# Refining a helical minibinder against a DUF3426 domain

The target was a DUF3426 domain-containing protein from a Myxococcales bacterium, and the sequence used may represent just one of its domains.

Target sequence: MRRCYARERLVDQFPVFGEDGFSKVGGLGPDAFRITLYRDAELASAAVDTTEIPGSPGEYRLGFTPDAAGIWEVEIAYVAGRQVYAEQYEVIEPVVVGSSRPPGQG

The starting design was a 70-residue minibinder: NNAKARLYQYLQKQFFRQFREEVRQQKKLQEQQGGGGGYFSSEEERREFYRRIMQQFKQQFREAIERFMA

Structure prediction before any mutation:
């Protein structure tokens, strides 16, 4: 399970497969997907974006910003192909490093 | 093989759903017992609660993958 920080943009990648089981489906916009988020097993609200990866037809990048620590789960359903990408992330609060010190010469 | 990858994703979705159901049941049970209704003494204790349940379901998922896709 991937560890991520709260209030930092989380980016991941997912494929969409054709019905033949061999090819991938390119050219899908955000309207092709139904997206659900959970935090600690309850529905969560966050804007999730999707973008096809340039040069890799049928491969998509997802991104969102979890607003709190917890076990987050994303489900991206490609409705026309009856497929679902599902993944989990352990989101933790960033450790507050005392101060950001300037890079020292020594 | 795309067909195996699609099956893997479907099984993963099913196990994540079961994880969510188990968490909800454990929280409900804790609230019925009056002492532990999701309240933890620290954030680390809270994270460990969810991680323990997740590890249990990851093991079940791994066994299912071996059984159905081997």
């Amino acid at each position: 399970m991937r560890r991520c920080y709260a209030r930092e943009r989380l980016v991941d990648q997912f494929p969409v497969f054709g019905e033949d089981g061999f090819s991938k489906v390119g050219g899908l916009g955000p309207d092709a997907f139904r997206i659900t988020l959970y935090r600690d097993a309850e529905l969560a609200s966050a804007a999730v974006d999707t973008t096809e990866i340039p040069g890799s037809p049928g491969e998509y990048r997802l991104g969102f910003t979890p607003d709190a620590a917890g076990i987050w789960e994303v489900e991206i359903a490609y409705v026309a192909g009856r497929q679902v990408y599902a993944e989990q992330y352990e989101v933790i609060e960033p450790v507050v490093v005392g101060s950001s010190r300037p890079p020292g010469q020594g | 093989n795309n067909a195996k990858a699609r099956l893997y994703q479907y099984l993963q979705k099913q196990f994540f759903r079961q994880f969510r159901e188990e968490v909800r049941q454990q929280k409900k049970l804790q609230e019925q017992q009056g002492g532990g209704g999701g309240y933890f003494s620290s954030e680390e204790e809270r994270r460990e609660f969810y991680r323990r349940i997740m590890q249990q379901f990851k093991q079940q998922f791994r066994e299912a993958i071996e059984r159905f896709m081997a």

All structures and outcomes here were computed, and none was tested experimentally.

The binder laid two helices against a surface made mostly of strands. On helix 1, its Asn2, Ala5 and Arg6 gathered around the target's Phe17 loop, while Lys13, Phe16 and Phe19 lay across the strands. Further along, the binder's Arg20 formed salt bridges with target Glu73 and Glu75. Helix 2 brought Arg46 and Tyr50 to the target's Asp40, Arg51 to its Glu90, and Met54 to its Gln88.

Each round made replacements in the binder and compared the result with the best design so far, the incumbent.

## Round 1

The Gln9Phe + Phe16Lys + Phe19Val + Arg47Gln variant was predicted to bind far less tightly than the starting design, and could not be placed confidently on the target. The binder's Phe16 had rested on target Ala86, Glu87 and Gln88, and its Phe19 on Ile71 and Glu73, whereas Gln9 and Arg47 had only grazed the surface. Losing both aromatic rings seemed the likeliest cause, though four simultaneous changes left that unproven.

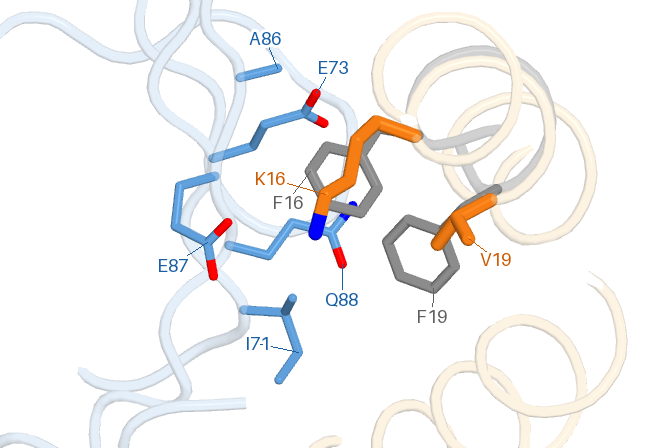
Phe16Lys and Phe19Val near target Ile71, Glu73 and Ala86 to Gln88, with old side chains gray, new ones orange and target residues blue. Dashes in these pictures mark polar contacts in a single prediction; the discussion ignores those that don't recur across predictions.

## Round 2

Against the incumbent, Arg20Glu lost heavily on predicted binding, leaving no reliable model of the complex. The arginine had lain against the target's Tyr38, Ala41 and Glu73, pairing its charge with Glu73 and Glu75. A glutamate would put negative charge beside those carboxylates, presumably turning attraction into repulsion.

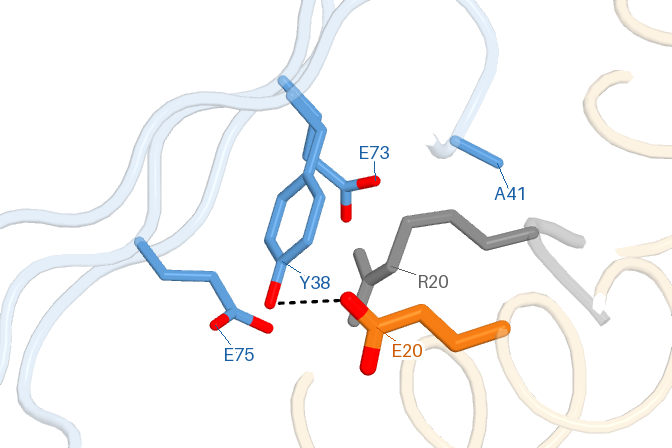
Arg20Glu with target Tyr38, Ala41, Glu73 and Glu75.

## Round 3

For Lys13Ala, the modelled interface bound better, and this variant became the incumbent. The lysine had touched target Glu75 and Val84 without forming a salt bridge. Alanine kept the Val84 contact, and elsewhere the binder's Arg47 gained a salt bridge to target Glu90. A small, helix-favoring residue probably suited this spot better than a flexible chain whose charge went unpaired.

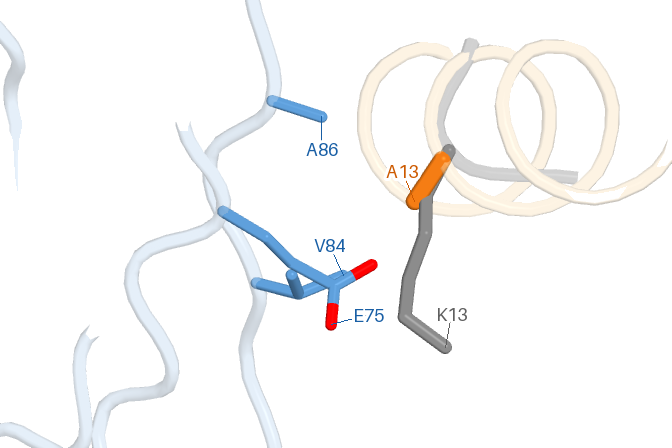
Lys13Ala with target Glu75, Val84 and Ala86.

## Round 4

In silico, the affinity of Arg51Tyr was on par with the incumbent's, so arginine stayed. Its salt bridge to target Glu90 gave way to a hydrogen bond and packing against the same residue. Either way of engaging that glutamate apparently served.

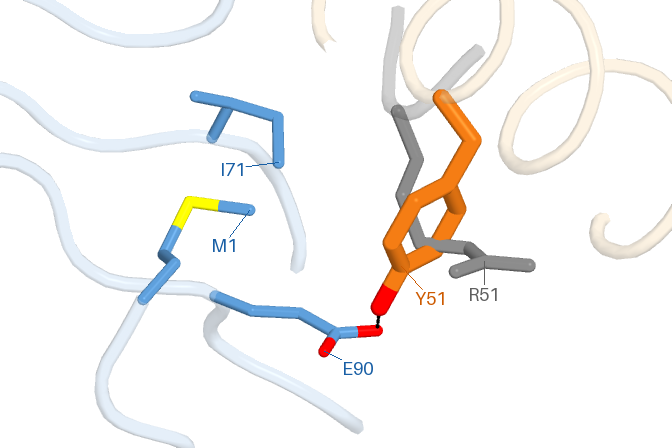
Arg51Tyr with target Met1, Ile71 and Glu90.

## Round 5

With Ala5Arg + Tyr10Phe + Ala13Ser, predicted binding stayed about where it was, and the set was dropped. Arg5 still touched target Phe17 but brought its positive charge near the target's Lys24. Position 10 had no lasting contact either way, and Ser13 only brushed target Val84 and Ala86. The binder's Gln12 gained a hydrogen bond to the Ala86 backbone and its Met54 met target Gln88, so small gains and losses may have cancelled.

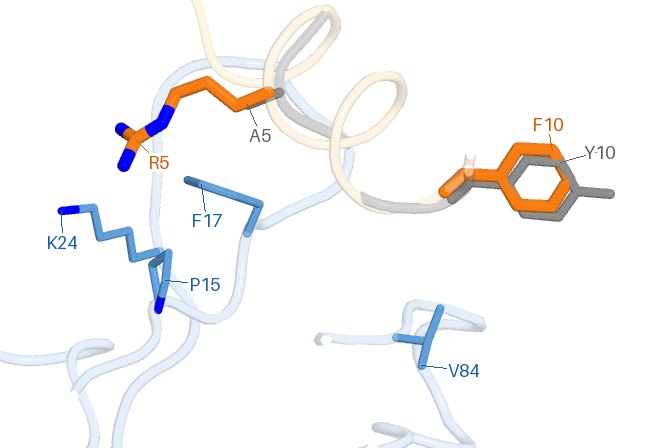
Ala5Arg and Tyr10Phe with target Pro15, Phe17, Lys24 and Val84.

## Round 6

The Ala5Leu + Arg6Met + Glu43Asp variant was predicted to bind about as tightly as the incumbent and was not kept. Leu5 and Met6 both maintained packing on target Phe17, but position 6 let go of Gln83, and the shorter Asp43 lost the salt bridge to target Arg39. The binder's Asn2 also lost its hydrogen bond to the target's Ser23 backbone, and Gln9 left Phe17. These contacts seemed dispensable, at least in this combination.

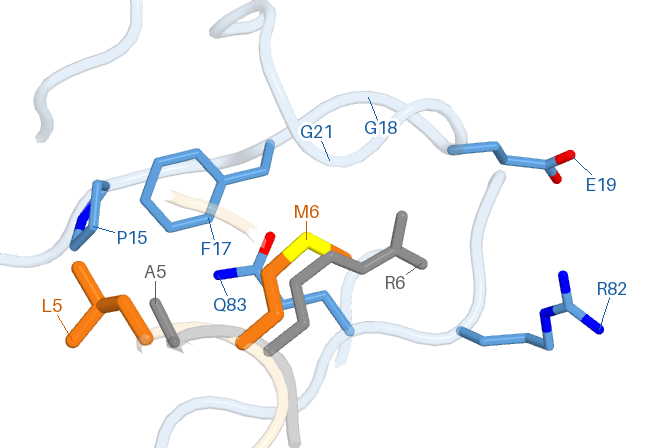
Arg6Met and Ala5Leu with target Pro15, Phe17, Gly18 and Gln83.

## Round 7

Against the incumbent, Arg47His likely tied on computed binding and was set aside. Histidine exchanged the salt bridge with target Glu90 for a hydrogen bond, and lay against both Gly70 and Glu90. Meanwhile the binder's Ala13 slipped off target Val84. As at position 51, Glu90 appeared content with a hydrogen-bonding ring in place of an arginine.

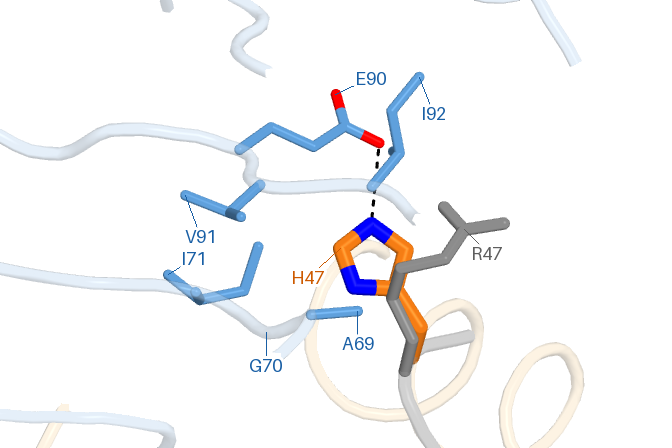
Arg47His with target Gly70, Ile71, Glu90 and Ile92.

## Round 8

For Ala13Met + Phe16Trp + Glu43Gln, the interface was predicted to bind far worse, and no trustworthy binding arrangement emerged. The binder's Ala13 had sat on target Val84, and Phe16 on Ala86 through Gln88. Enlarging both, one helical turn apart, may have propped the helix off the strands. Gln43 also gave up the charge that paired with target Arg39, although round 6 had tolerated losing that bridge. No single replacement could be blamed.

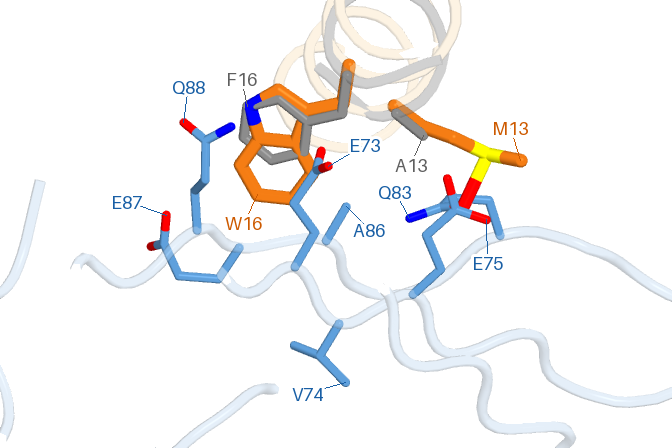
Phe16Trp and Ala13Met with target Glu73, Glu75, Ala86, Glu87 and Gln88.

## Round 9

In silico, the affinity of Arg20His fell far below the incumbent's, and the binder's placement became uncertain. Histidine is shorter than arginine and mostly neutral, so it was poorly equipped to cover target Tyr38 and Ala41 while pairing with Glu73 and Glu75. Together with round 2, this suggested that avoiding repulsion was not enough, and that the site needed arginine's reach, its positive charge, or both.

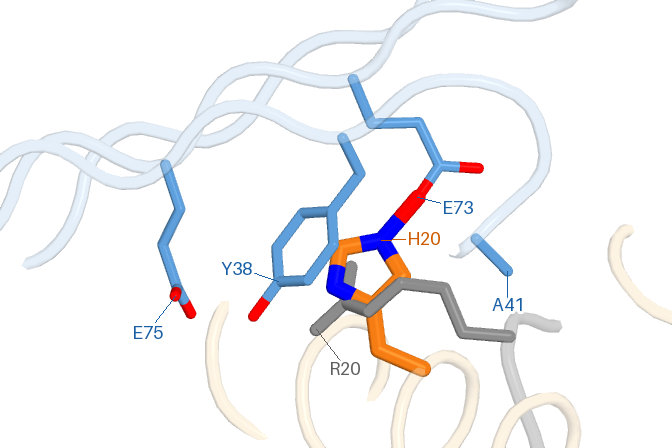
Arg20His with target Tyr38, Ala41, Glu73 and Glu75.

## Round 10

With Gln12Lys + Phe19Tyr + Tyr50Phe + Lys58Arg, predicted binding got better, and all four were carried forward. Gln12 had hardly reached the target, but Lys12 formed a salt bridge with Glu87, leaned on Ala86 and hydrogen-bonded to its backbone. Tyr19 added target Ile71 to the existing Glu73 contact, Phe50 stayed on Asp40, and Arg58 settled against Met1 where lysine had only skimmed Gln88.

The binder's Gln9 also shifted from target Phe17 to Tyr85 and the Ala86 backbone, while Arg47 lost its bridge to Glu90. A firmer hold along the strand around Ala86 was a plausible explanation, but the credit belonged to the set.

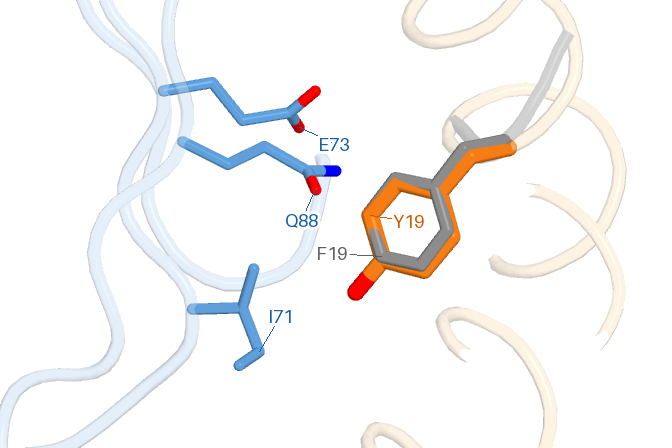
Phe19Tyr with target Ile71, Glu73 and Gln88.

## Round 11

Taken alone, Ala5Tyr was predicted to bind about as tightly as the incumbent, which stood. The ring reached target Pro15 as well as Phe17, and the binder's Gln9 picked up Val84. The extra contact brought no evident benefit, in keeping with a permissive position at the edge of the interface.

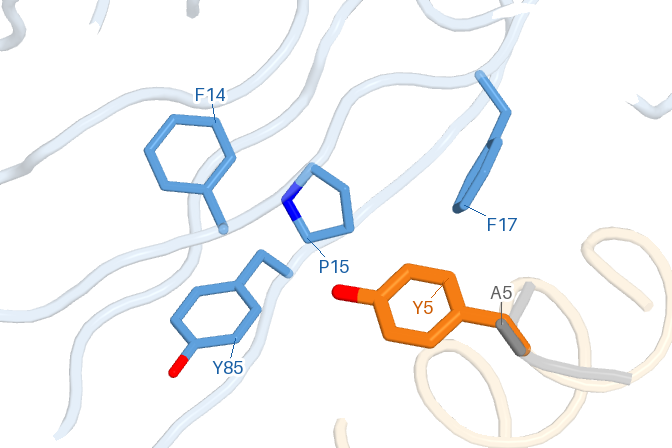
Ala5Tyr with target Phe14, Pro15, Phe17 and Tyr85.

## Round 12

Against the incumbent, Met54Ala won on predicted binding by a wide margin and took its place. Methionine had lain on target Gln88, whereas alanine sat against Ile71. Around it, the binder's Arg51 came to rest on target Glu90, Arg58 formed a salt bridge with Glu87, and Lys27 met Asp40, although Phe50 lost its contact with Asp40.

My reading was that methionine had acted as a spacer, and that trimming it let helix 2 seat more snugly, bringing its arginines onto the acidic strand.

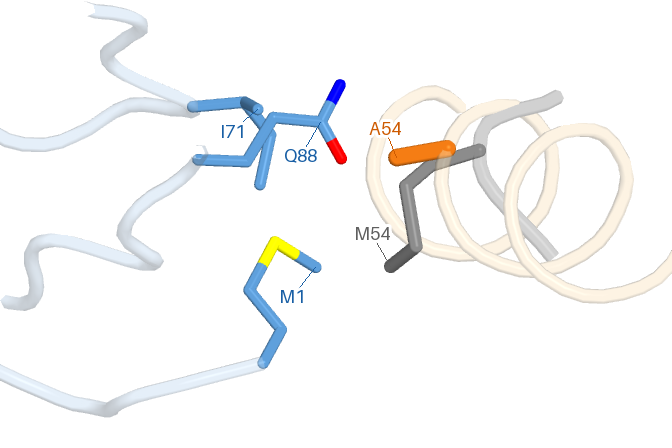
Met54Ala with target Met1, Ile71 and Gln88.

## Round 13

For Arg6Leu, the modelled interface bound no differently, and arginine was retained. Leucine touched the same target residues, Phe17 and Gln83, suggesting that this position mainly contributed nonpolar surface. Hydrogen bonds from the binder's Asn2 to target Gly21 and from Lys12 to target Ala86 disappeared at no apparent cost.

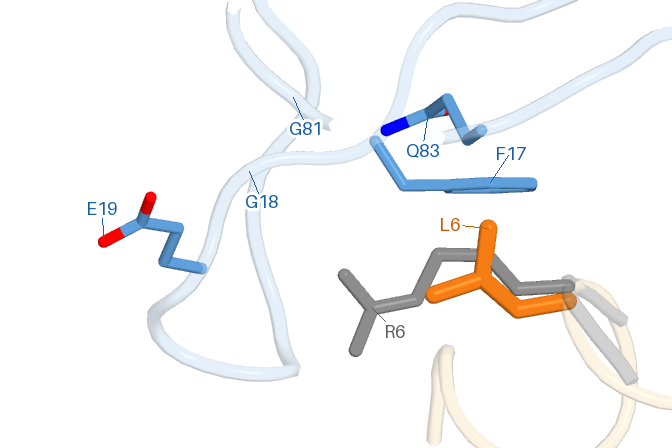
Arg6Leu with target Phe17, Gly18, Glu19 and Gln83.

## Round 14

In silico, Asn2Pro matched the incumbent's affinity and was not adopted. Proline, which is often tolerated at the start of a helix, preserved the packing on target Phe17, Gly21 and Phe22 but could not donate asparagine's hydrogen bonds to the Gly21 and Ser23 backbone. The binder's Arg6 gained one to target Gly18, perhaps compensating, while Ala5 moved off Phe17.

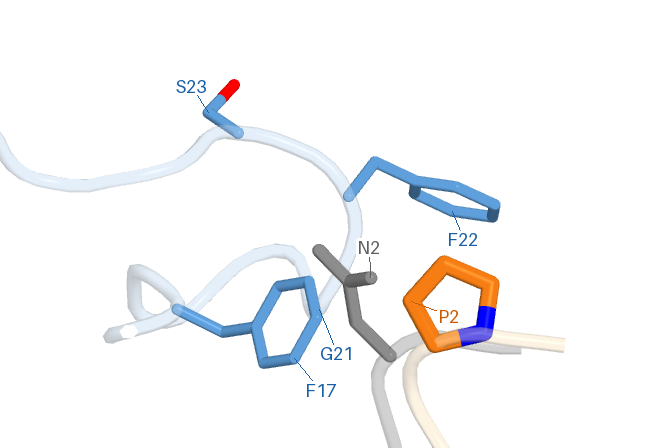
Asn2Pro with target Phe17, Gly21, Phe22 and Ser23.

## Round 15

When it came to Arg62His, predicted binding stayed put, and so did the incumbent. Neither side chain made sustained contact with the target, so this part of helix 2 probably had little say in recognition.

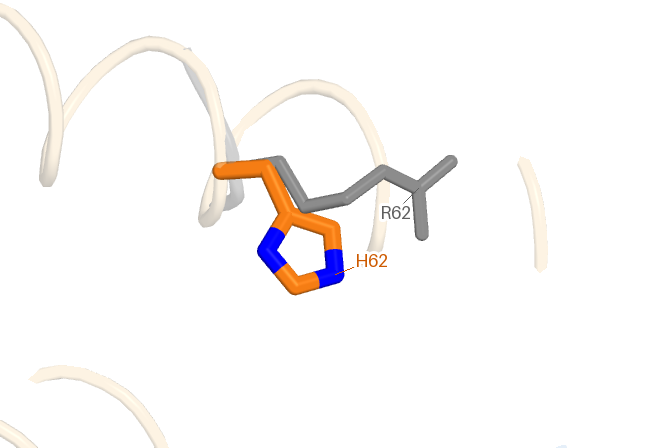
Arg62His, with no target residue near enough to be drawn.

## Round 16

The Phe16Tyr variant was predicted to bind less tightly than the incumbent and was discarded. Tyrosine kept the packing on target Ala86, Glu87 and Gln88 and even added a hydrogen bond to Glu87, but the binder's Arg58 lost its own to Gln88. The hydroxyl may have been costly to bury or may have disturbed its neighbors. With the earlier lysine and tryptophan combinations, this pointed to a site closely fitted to phenylalanine.

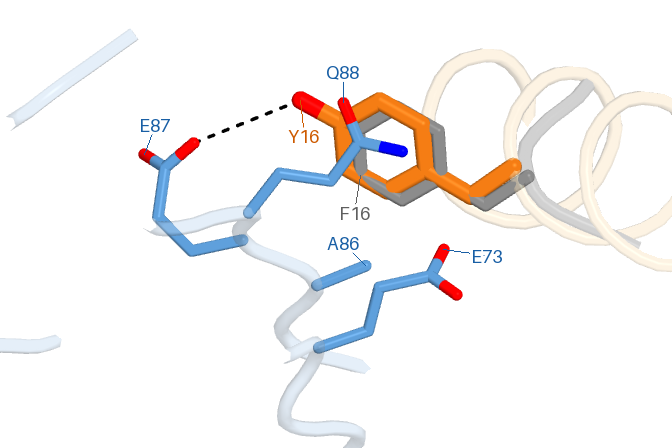
Phe16Tyr with target Glu73, Ala86, Glu87 and Gln88.

## Round 17

Against the incumbent, Val23Ala + Glu44Gln + Arg47His likely won on computed binding, and the set was kept. By now Arg47 was bridging to target Asp40 and touching Ala69 and Gly70, close to the like-charged Arg39. His47 instead lay on Gly70 and Glu90, hydrogen-bonding to the latter. Ala23 had only a glancing contact with target Ala41, where valine had packed, and position 44 remained off the interface. The binder's Phe50 gained contacts with target Asp40 and Ile71, while Lys27 released Asp40 and Glu42.

Relief of repulsion and better seating of Phe50 could explain the gain. However, Arg47His alone had tied in an earlier background, so it could not be singled out.

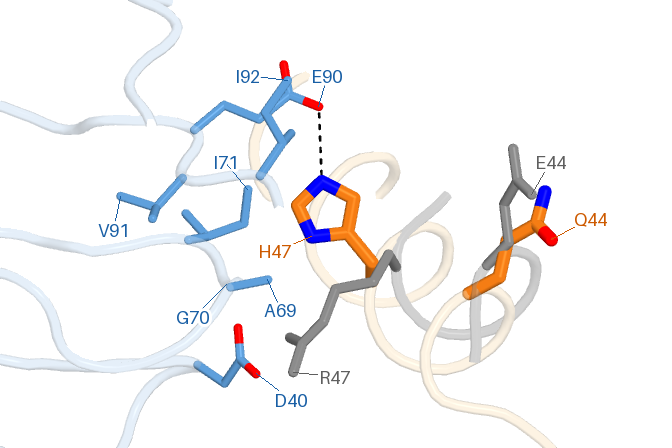
Arg47His and Glu44Gln with target Asp40, Gly70, Ile71 and Glu90.

## The final design and what the target wants

The best design overall combined the replacements from rounds 3, 10, 12 and 17: NNAKARLYQYLKAQFFRQYREEARQQKKLQEQQGGGGGYFSSEQERHEFFRRIAQQFRQQFREAIERFMA

Its interface was modelled with confidence, and it was predicted to bind far better than the starting design.

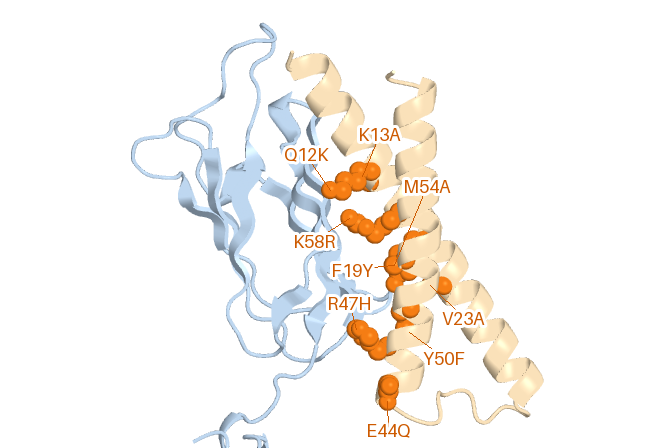
The final complex, with the target pale blue, the binder pale orange and side chains that differ from the start as orange spheres.

The predictions favored a binder anchored by the middle of helix 1, with Arg20 against the target's acidic patch at Glu73 and Phe16 over Ala86 to Gln88. They also favored alanine at binder positions 13 and 54, facing target Val84 and the Ile71 region, with the larger single gain coming at 54.

The supporting positions were less cleanly tested. The favored arrangement put aromatic rings at binder positions 19 and 50 over target Ile71, positive side chains at 12 and 58 beside Glu87, and hydrogen-bond donors at 47 and 51 beside Glu90. Binder positions 2, 5 and 6 accepted varied side chains around target Phe17, and position 62 seemed indifferent.

The things to avoid, on these predictions, were an acidic or short side chain at binder position 20, departures from phenylalanine at 16, even by a hydroxyl, and long side chains at 13 and 54, where the helices appeared to need room to lie close to the target.